The target is a helix-turn-helix domain-containing protein from Azospirillum.

Target sequence: MGDSANGRGGKPHGEALADDMLEGAEQIGAFMGLKPRQVYHLQDKLPVFQIGAKLFARKSTIVRWIAEQEGRAAQ

Starting nanobody, numbered sequentially along the chain: QVQLVESGGGLVRTGGSLRLSCAASGSGSIFLFAKWYRQAPGLQREWIATIRRPGENKYASSVEGRFTGSRENEETVYLYLNNLEPEDTAVYYCEVYDLVTQRNYWGQGTQVTVSS

Structure prediction before any mutation:
Amino acid sequence: MGDSANGRGGKPHGEALADDMLEGAEQIGAFMGLKPRQVYHLQDKLPVFQIGAKLFARKSTIVRWIAEQEGRAAQ
Amino acid sequence: QVQLVESGGGLVRTGGSLRLSCAASGSGSIFLFAKWYRQAPGLQREWIATIRRPGENKYASSVEGRFTGSRENEETVYLYLNNLEPEDTAVYYCEVYDLVTQRNYWGQGTQVTVSS
Repeated sequence: MGDSANGRGGKPHGEALADDMLEGAEQIGAFMGLKPRQVYHLQDKLPVFQIGAKLFARKSTIVRWIAEQEGRAAQ
Repeated sequence: QVQLVESGGGLVRTGGSLRLSCAASGSGSIFLFAKWYRQAPGLQREWIATIRRPGENKYASSVEGRFTGSRENEETVYLYLNNLEPEDTAVYYCEVYDLVTQRNYWGQGTQVTVSS
């Protein structure tokens, strides 16, 4: 490794993995300022995914996705 | 159908403050971010702020430190204008992206006039 700067890699989230995950429409809605029924209604338009009967999303994915939506229009 | 209404403008003295609001009508309207612009007479419309939830707000250098925005809920965005100067005199507009229709909408504007 001629690169002593790369020991742990650029973006480790091991300790924060559970804290970065939102489980269910109530948690996703609270994070996004939406009501749970709006999350369900708009799930095809939101960066959410389903495992079994539940919706999930990563906080980091939502933040990036929002910046991409407004960044394309603003700049 | 989405109808945007800006409000809160008015006449204020130099150094004064105002709170502008941008609100949508319709139970299905959902804003994840909004942008504020202003247009002084004879000039081009100028971007001044982008307000988000989640995520950090951004401000133009001409207003940073004096203007602060917040998103109260899925239908309303505020812009707090502090330490106003005569150069801030303009019509203020908001633009939102509505998730339900997946379109951008503009309001008709609210006039802010700052007297010396």

All structures and binding changes described here are computer predictions, not laboratory measurements.

## Mutant 1

What happens when the binder's Ser27 goes to Asp and Leu99 to Ile? Predicted affinity is about the same, so the start remains the working design. The start has no reliable binding pose for comparison. In the mutant, Ile99 rests against target Leu46 and Trp65, while Asp27 finds no lasting partner.

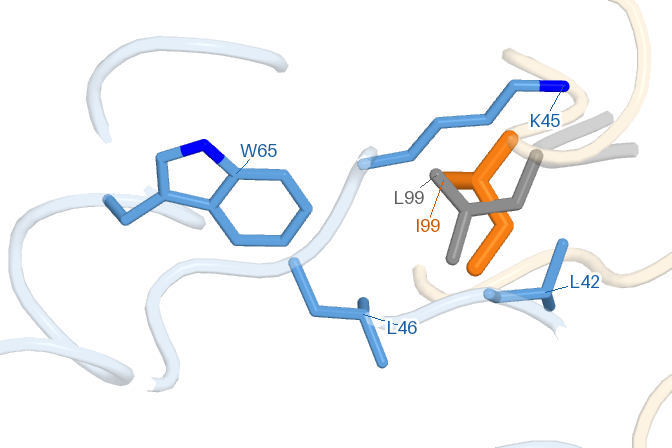
Leu99 to Ile, old side chain gray and new orange, with target Leu42, Lys45, Leu46 and Trp65 in blue. These views use one predicted model apiece and draw its polar contacts as dashes; the description keeps to bonds found in a majority of the models.

## Mutant 2

What does Pro54 to Leu do in the CDR2 loop? It performs much like the start in silico and is not kept. Leu54 meets the hydrophobic target residues Phe31 and Ile66, but this brings no evident gain here.

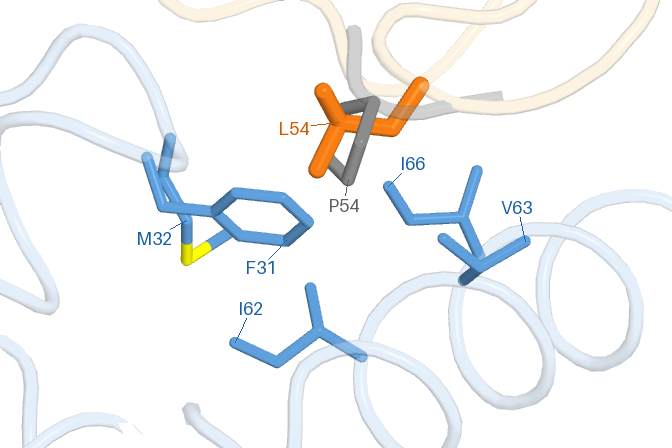
Pro54 to Leu, near target Phe31 and Ile66.

## Mutant 3

How about Ser27 to Asn with Leu99 to Val? No real change in affinity is expected. Asn27 makes no consistent contact, and the short Val99 only grazes target Leu42, Lys45, Leu46 and Trp65.

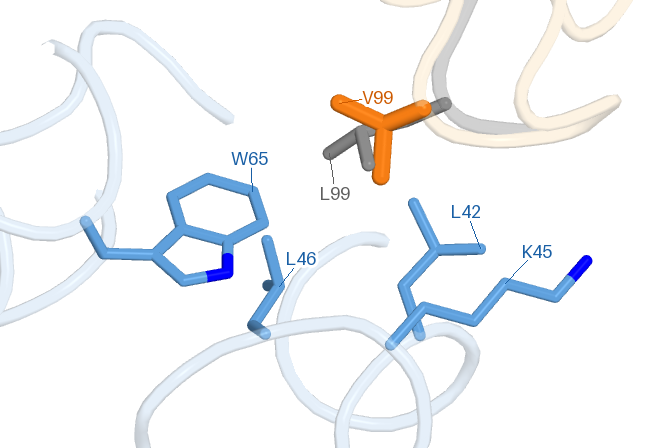
Leu99 to Val, with target Leu42, Lys45, Leu46 and Trp65.

## Mutant 4

What follows from Phe33 to Leu and Arg53 to Phe? The mutant roughly matches the working design in silico. Leu33 lies against target Gln69 and Glu70, and Phe53 against target Met32 and Gly33, without a net benefit.

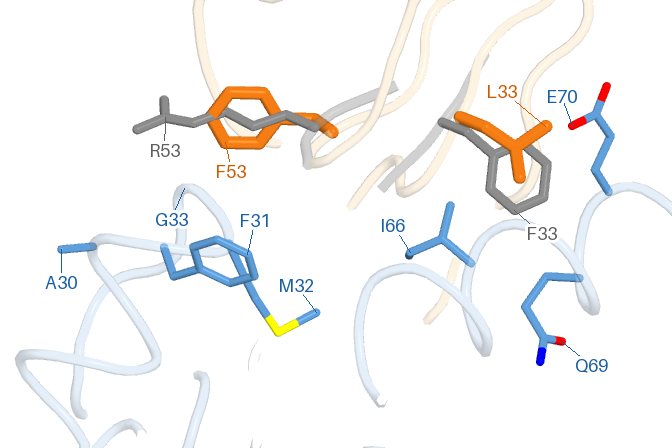
Arg53 to Phe and Phe33 to Leu, with target Met32, Gly33, Gln69 and Glu70.

## Mutant 5

Does Arg53 to Met with Gln102 to Asp alter binding? Predicted affinity hardly moves. Both new residues make only glancing contact, Met53 with target Met32 and Ile66, and Asp102 with target Arg72 despite their opposite charges.

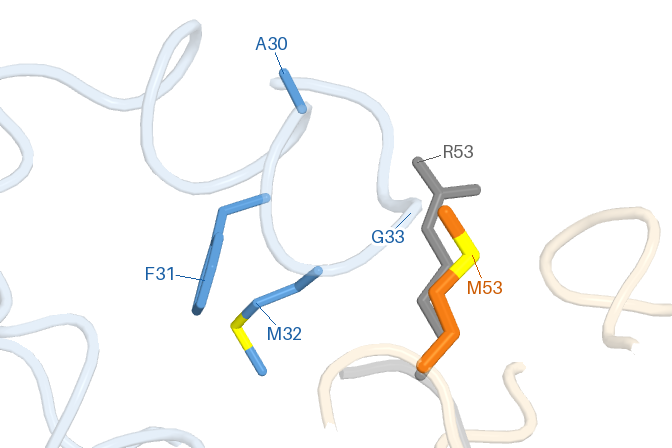
Arg53 to Met, beside target Ala30 through Gly33.

## Mutant 6

What comes of Leu32 to Pro and Val100 to Tyr? Affinity is expected to stay about level. Neither this mutant nor the start can be placed reliably on the target, so contacts offer no explanation.

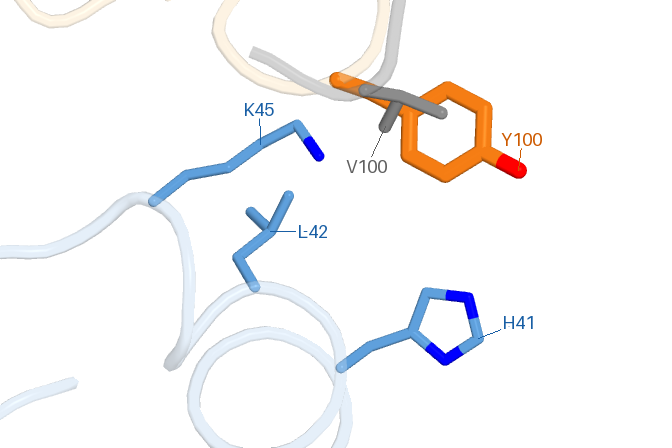
Val100 to Tyr, with target His41, Leu42 and Lys45.

## Mutant 7

How do Phe33 to Val and Gln102 to Met fare? They make little difference in silico, although Val33 sits against target Glu70 and Met102 against target Lys45.

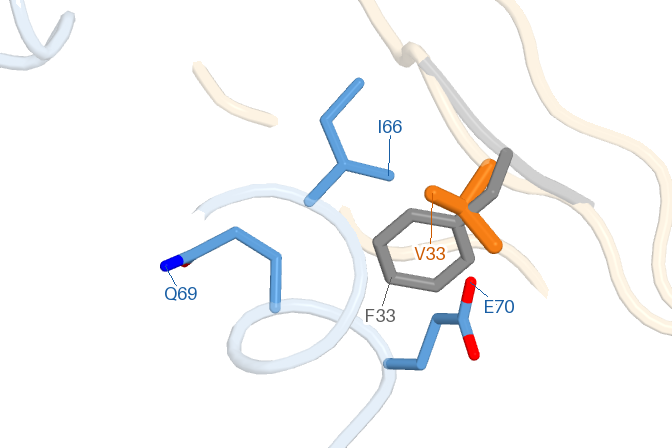
Phe33 to Val, with target Ile66, Gln69 and Glu70.

## Mutant 8

What does Arg53 to Met do alone? It leaves predicted affinity essentially unchanged. The mutation removes a positive charge, but Met53 merely brushes target Met32, Gly33 and Ile66.

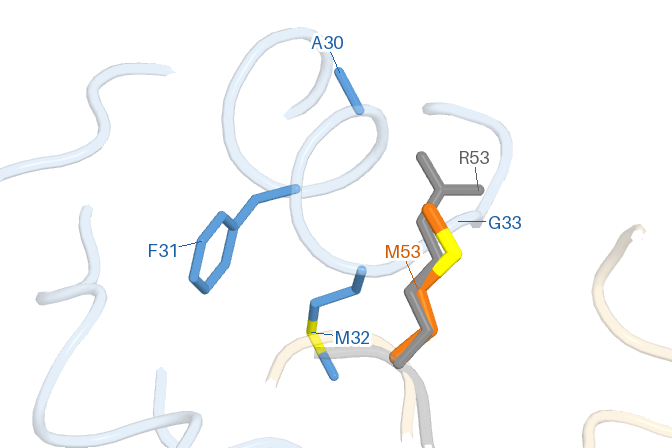
Arg53 to Met, near target Phe31, Met32 and Gly33.

## Mutant 9

What if the binder's Lys35 goes to Tyr? The mutant is on a par with the working design in silico. With a ring replacing this CDR1 charge, the pose remains uncertain.

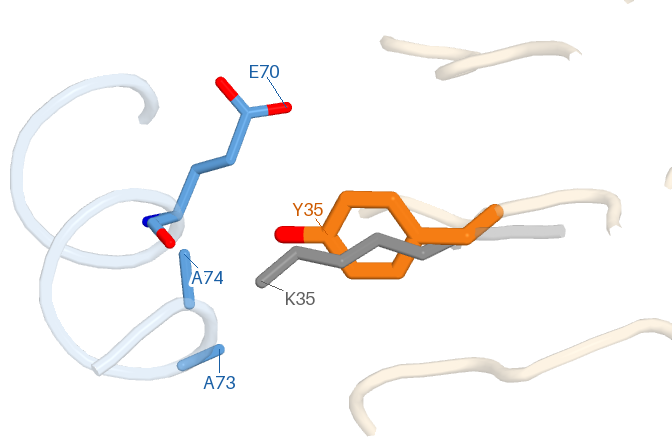
Lys35 to Tyr, with target Glu70, Ala73 and Ala74.

## Mutant 10

How does Phe33 to Ala combine with Arg52 to Asn? The pair is expected to reduce affinity and is dropped. Two large side chains shrink, which may cost contact surface, but there is no dependable pose to confirm it.

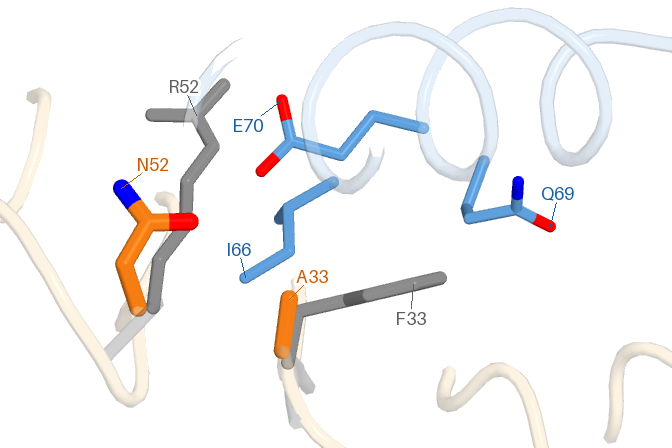
Phe33 to Ala and Arg52 to Asn, with target Ile66, Gln69 and Glu70.

## Mutant 11

And Phe33 to Ser with Arg52 to Asn? This mutant also underperforms in silico, again with an unsettled pose. Mutants with Leu or Val at position 33 hold level, so nonpolar bulk may matter there, though the shared Asn52 could also contribute.

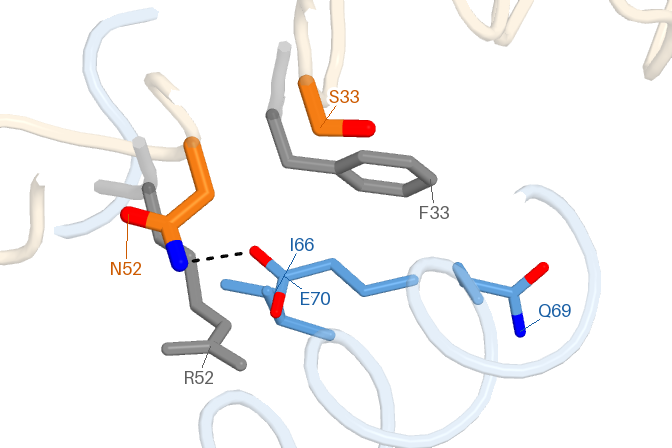
Phe33 to Ser and Arg52 to Asn, with target Ile66, Gln69 and Glu70.

## Mutant 12

What is the effect of Phe33 to Leu with Lys35 to Met? Expected affinity stays about where it was. No trustworthy pose emerges to show what either CDR1 residue touches.

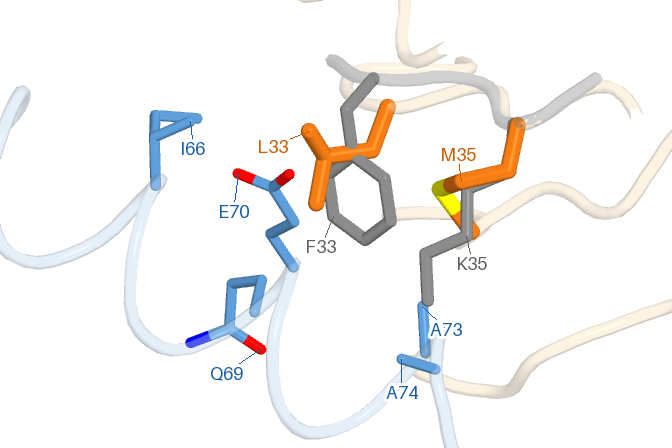
Phe33 to Leu and Lys35 to Met, near target Gln69, Glu70 and Ala73.

## Mutant 13

How about Arg53 to Tyr with Leu99 to Met? The result is roughly a tie in silico, with the binder's placement unresolved. The start is still the working design.

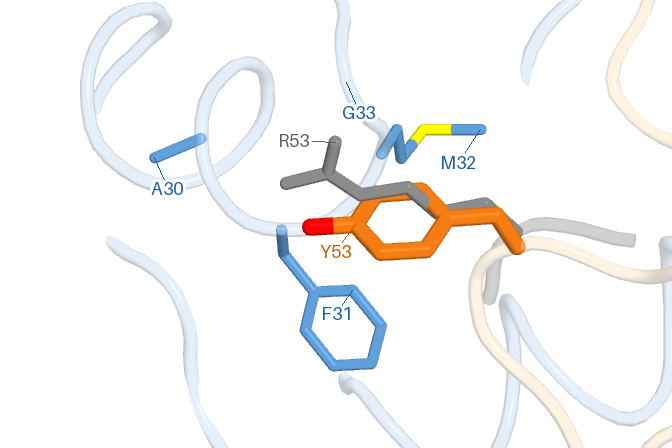
Arg53 to Tyr, beside target Ala30 through Gly33.

## Mutant 14

What comes of Arg52 to Asn with Val100 to Pro? The pair is expected to enhance affinity, and this mutant becomes the working design. An uncertain pose gives way to a defined one. Asn52 hydrogen-bonds to target Glu70, while Pro100 rests on target Leu42 and forms a backbone hydrogen bond to target Lys45.

Proline may stiffen CDR3 in a useful shape, and an amide suits an acidic partner. Neither mutation is tested alone, so the gain belongs to the pair.

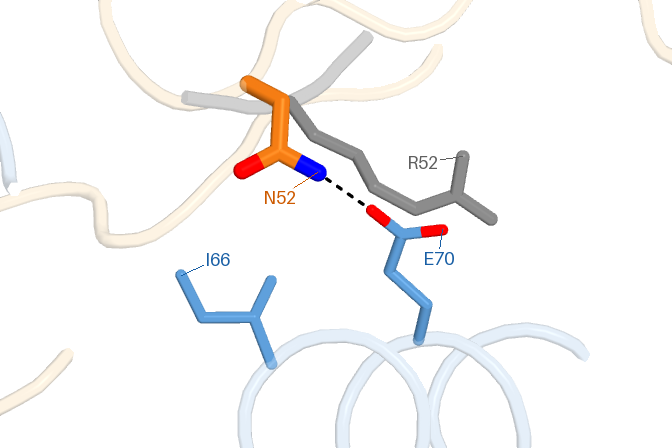
Arg52 to Asn, with target Ile66 and Glu70.

## Mutant 15

What does Pro54 to Leu do in this background? It outperforms the working design by a wide margin in silico and is carried forward. Where Pro54 lies against target Gly33, Leu54 reaches the hydrophobic cluster of target Phe31, Val63 and Ile66.

Neighboring binder residues gain contacts too: Thr50 with target Glu70, Asn52 with target Ile66, and Arg53 through a hydrogen bond to the target Met32 backbone. Arg53 leaves target Phe31, and binder Glu74 loses a salt bridge to target Lys35 and a hydrogen bond to target Gln38. The same mutation is neutral in mutant 2, suggesting that leucine pays off once Asn52, Pro100 or both have settled the pose.

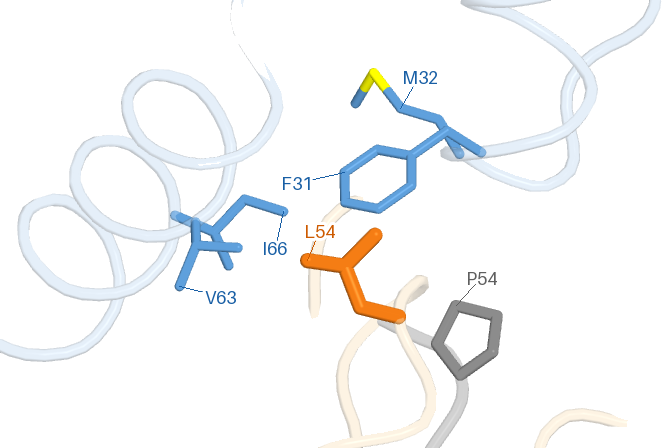
Pro54 to Leu, the old binder overlaid on the new pose, with target Phe31, Met32, Val63 and Ile66.

## Mutant 16

How do Arg53 to Ile and Glu56 to Leu fare? Together they are expected to enhance affinity, and both join the working design. Arg53 hydrogen-bonds to the backbone of target Met32 and Gly33 and leans on target Leu34, whereas Ile53 simply packs against Met32. Leu56 settles onto target Val63, which Glu56 only skims.

Binder Ile30 loses contact with target Gln38. Exchanging two charges for nonpolar side chains beside a hydrophobic patch seems to outweigh these losses.

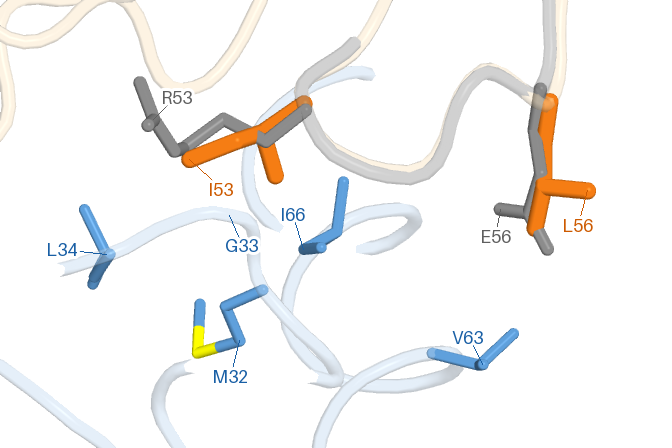
Arg53 to Ile and Glu56 to Leu, with target Met32, Gly33, Leu34 and Val63.

## Mutant 17

What if the binder's Leu32 goes to Asp? The mutation is expected to reduce affinity sharply and is discarded. Leu32 nestles against target Trp65, Ile66 and Gln69. Asp32 still touches the first two and hydrogen-bonds to Gln69, but burying its charge against nonpolar residues probably costs far more than that bond returns.

Binder Lys35 also stops packing against target Glu70. New contacts from Ile30, Asn52 and Leu54, to target Gln38, Glu70 and Ile62 respectively, do not compensate.

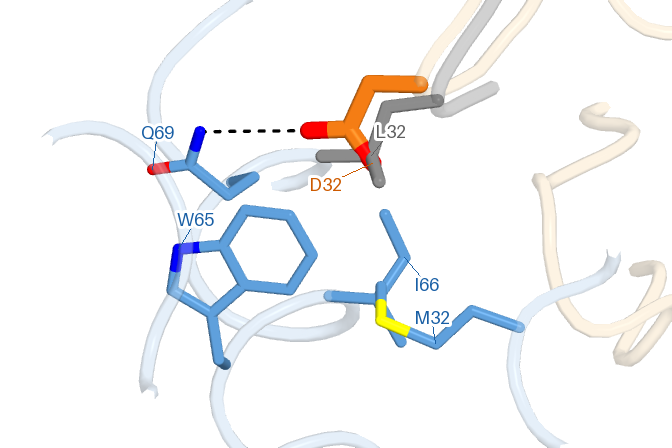
Leu32 to Asp, with target Met32, Trp65, Ile66 and Gln69.

## Mutant 18

What follows from Ile53 to Arg with Gln102 to Gly? The mutant underperforms in silico and is set aside. Arg53 regains its hydrogen bonds to the target Met32 and Gly33 backbone and its contact with target Leu34, and binder Ile30 again meets target Gln38.

Gly102, however, gives up most of Gln102's packing against target Lys45. That loss, a more flexible CDR3 or the removal of Ile53 from target Met32 could each be responsible.

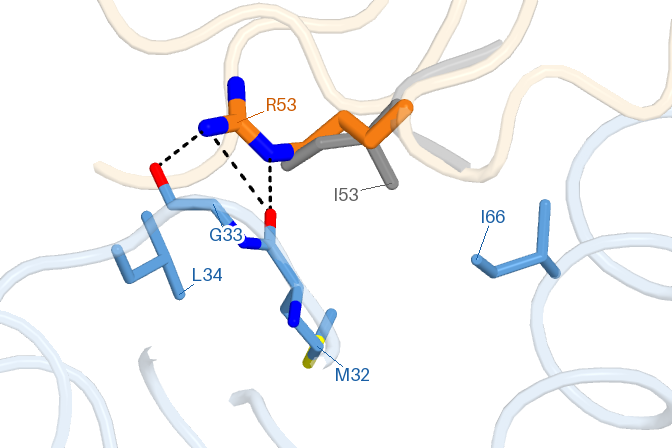
Ile53 to Arg, with target Met32, Gly33, Leu34 and Ile66.

## Mutant 19

How does Lys35 to Tyr combine with Pro100 to Glu? The mutant underperforms heavily in silico, so neither mutation is kept. Tyr35 retains lysine's hydrogen bond to the target Glu70 backbone, but its packing shifts from Glu70 to target Ala73. Glu100 keeps the backbone bond to target Lys45 and adds a hydrogen bond to target His41, yet loses proline's contact with target Leu42.

Binder Ile30 gains contacts with target Gln38 and Leu42, and Ile53 with target Ile66, to no avail. Losing proline's rigidity and nonpolar ring is a plausible cause. Tyr35 may contribute as well, since its neutral result in mutant 9 comes from a design with no settled pose.

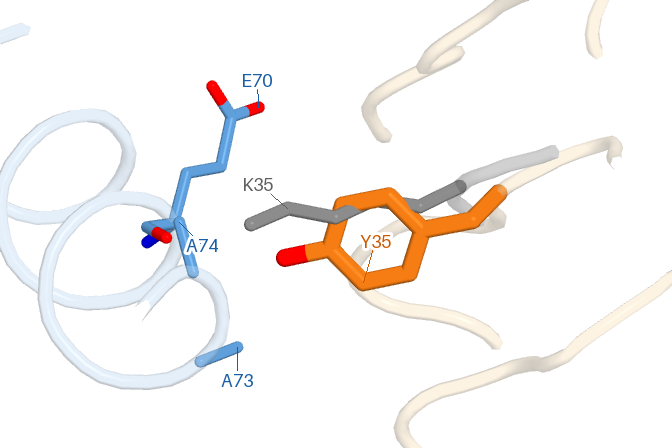
Lys35 to Tyr, with target Glu70, Ala73 and Ala74.

## Which design comes out best?

Mutant 16 does, far outperforming the start in silico with a confidently predicted interface. It carries Arg52 to Asn, Arg53 to Ile, Pro54 to Leu, Glu56 to Leu and Val100 to Pro.

Its sequence: QVQLVESGGGLVRTGGSLRLSCAASGSGSIFLFAKWYRQAPGLQREWIATINILGLNKYASSVEGRFTGSRENEETVYLYLNNLEPEDTAVYYCEVYDLPTQRNYWGQGTQVTVSS

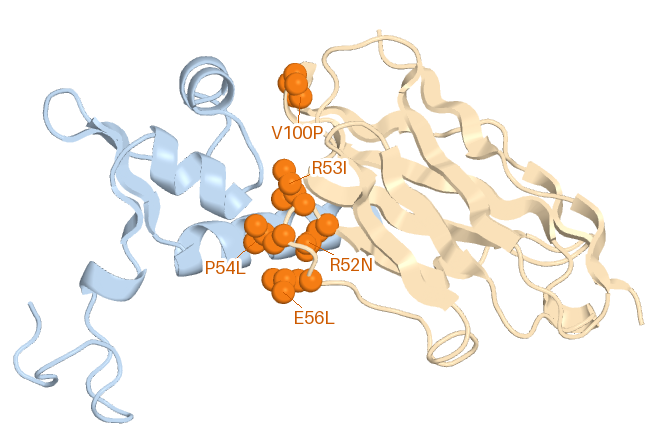
The whole final complex, target pale blue and binder pale orange, with side chains that differ from the start as orange spheres.

## What does this target want from a binder?

The predictions favor a nonpolar CDR2 face. Leu54, the only individually isolated gain, covers target Phe31, Met32, Val63 and Ile66, flanked by Ile53 and Leu56. The small polar Asn52 adds a hydrogen bond to target Glu70.

In CDR1, they favor hydrophobic Leu32 against target Trp65 and Ile66, with bulky Phe33 along target Gln69, Glu70 and Ala73, and Lys35 reaching Glu70. In CDR3, Leu99 covers target Leu42, Leu46 and Trp65, rigid Pro100 adds to the packing on Leu42, and Gln102 lies against target Lys45.

The predictions argue most clearly against aspartate at binder position 32. Paired mutations also suggest caution with very small residues at 33, Arg53 combined with Gly102, and Tyr35 combined with Glu100. In these models, extra hydrogen bonds do not appear to repay placing a charge where a nonpolar side chain fits.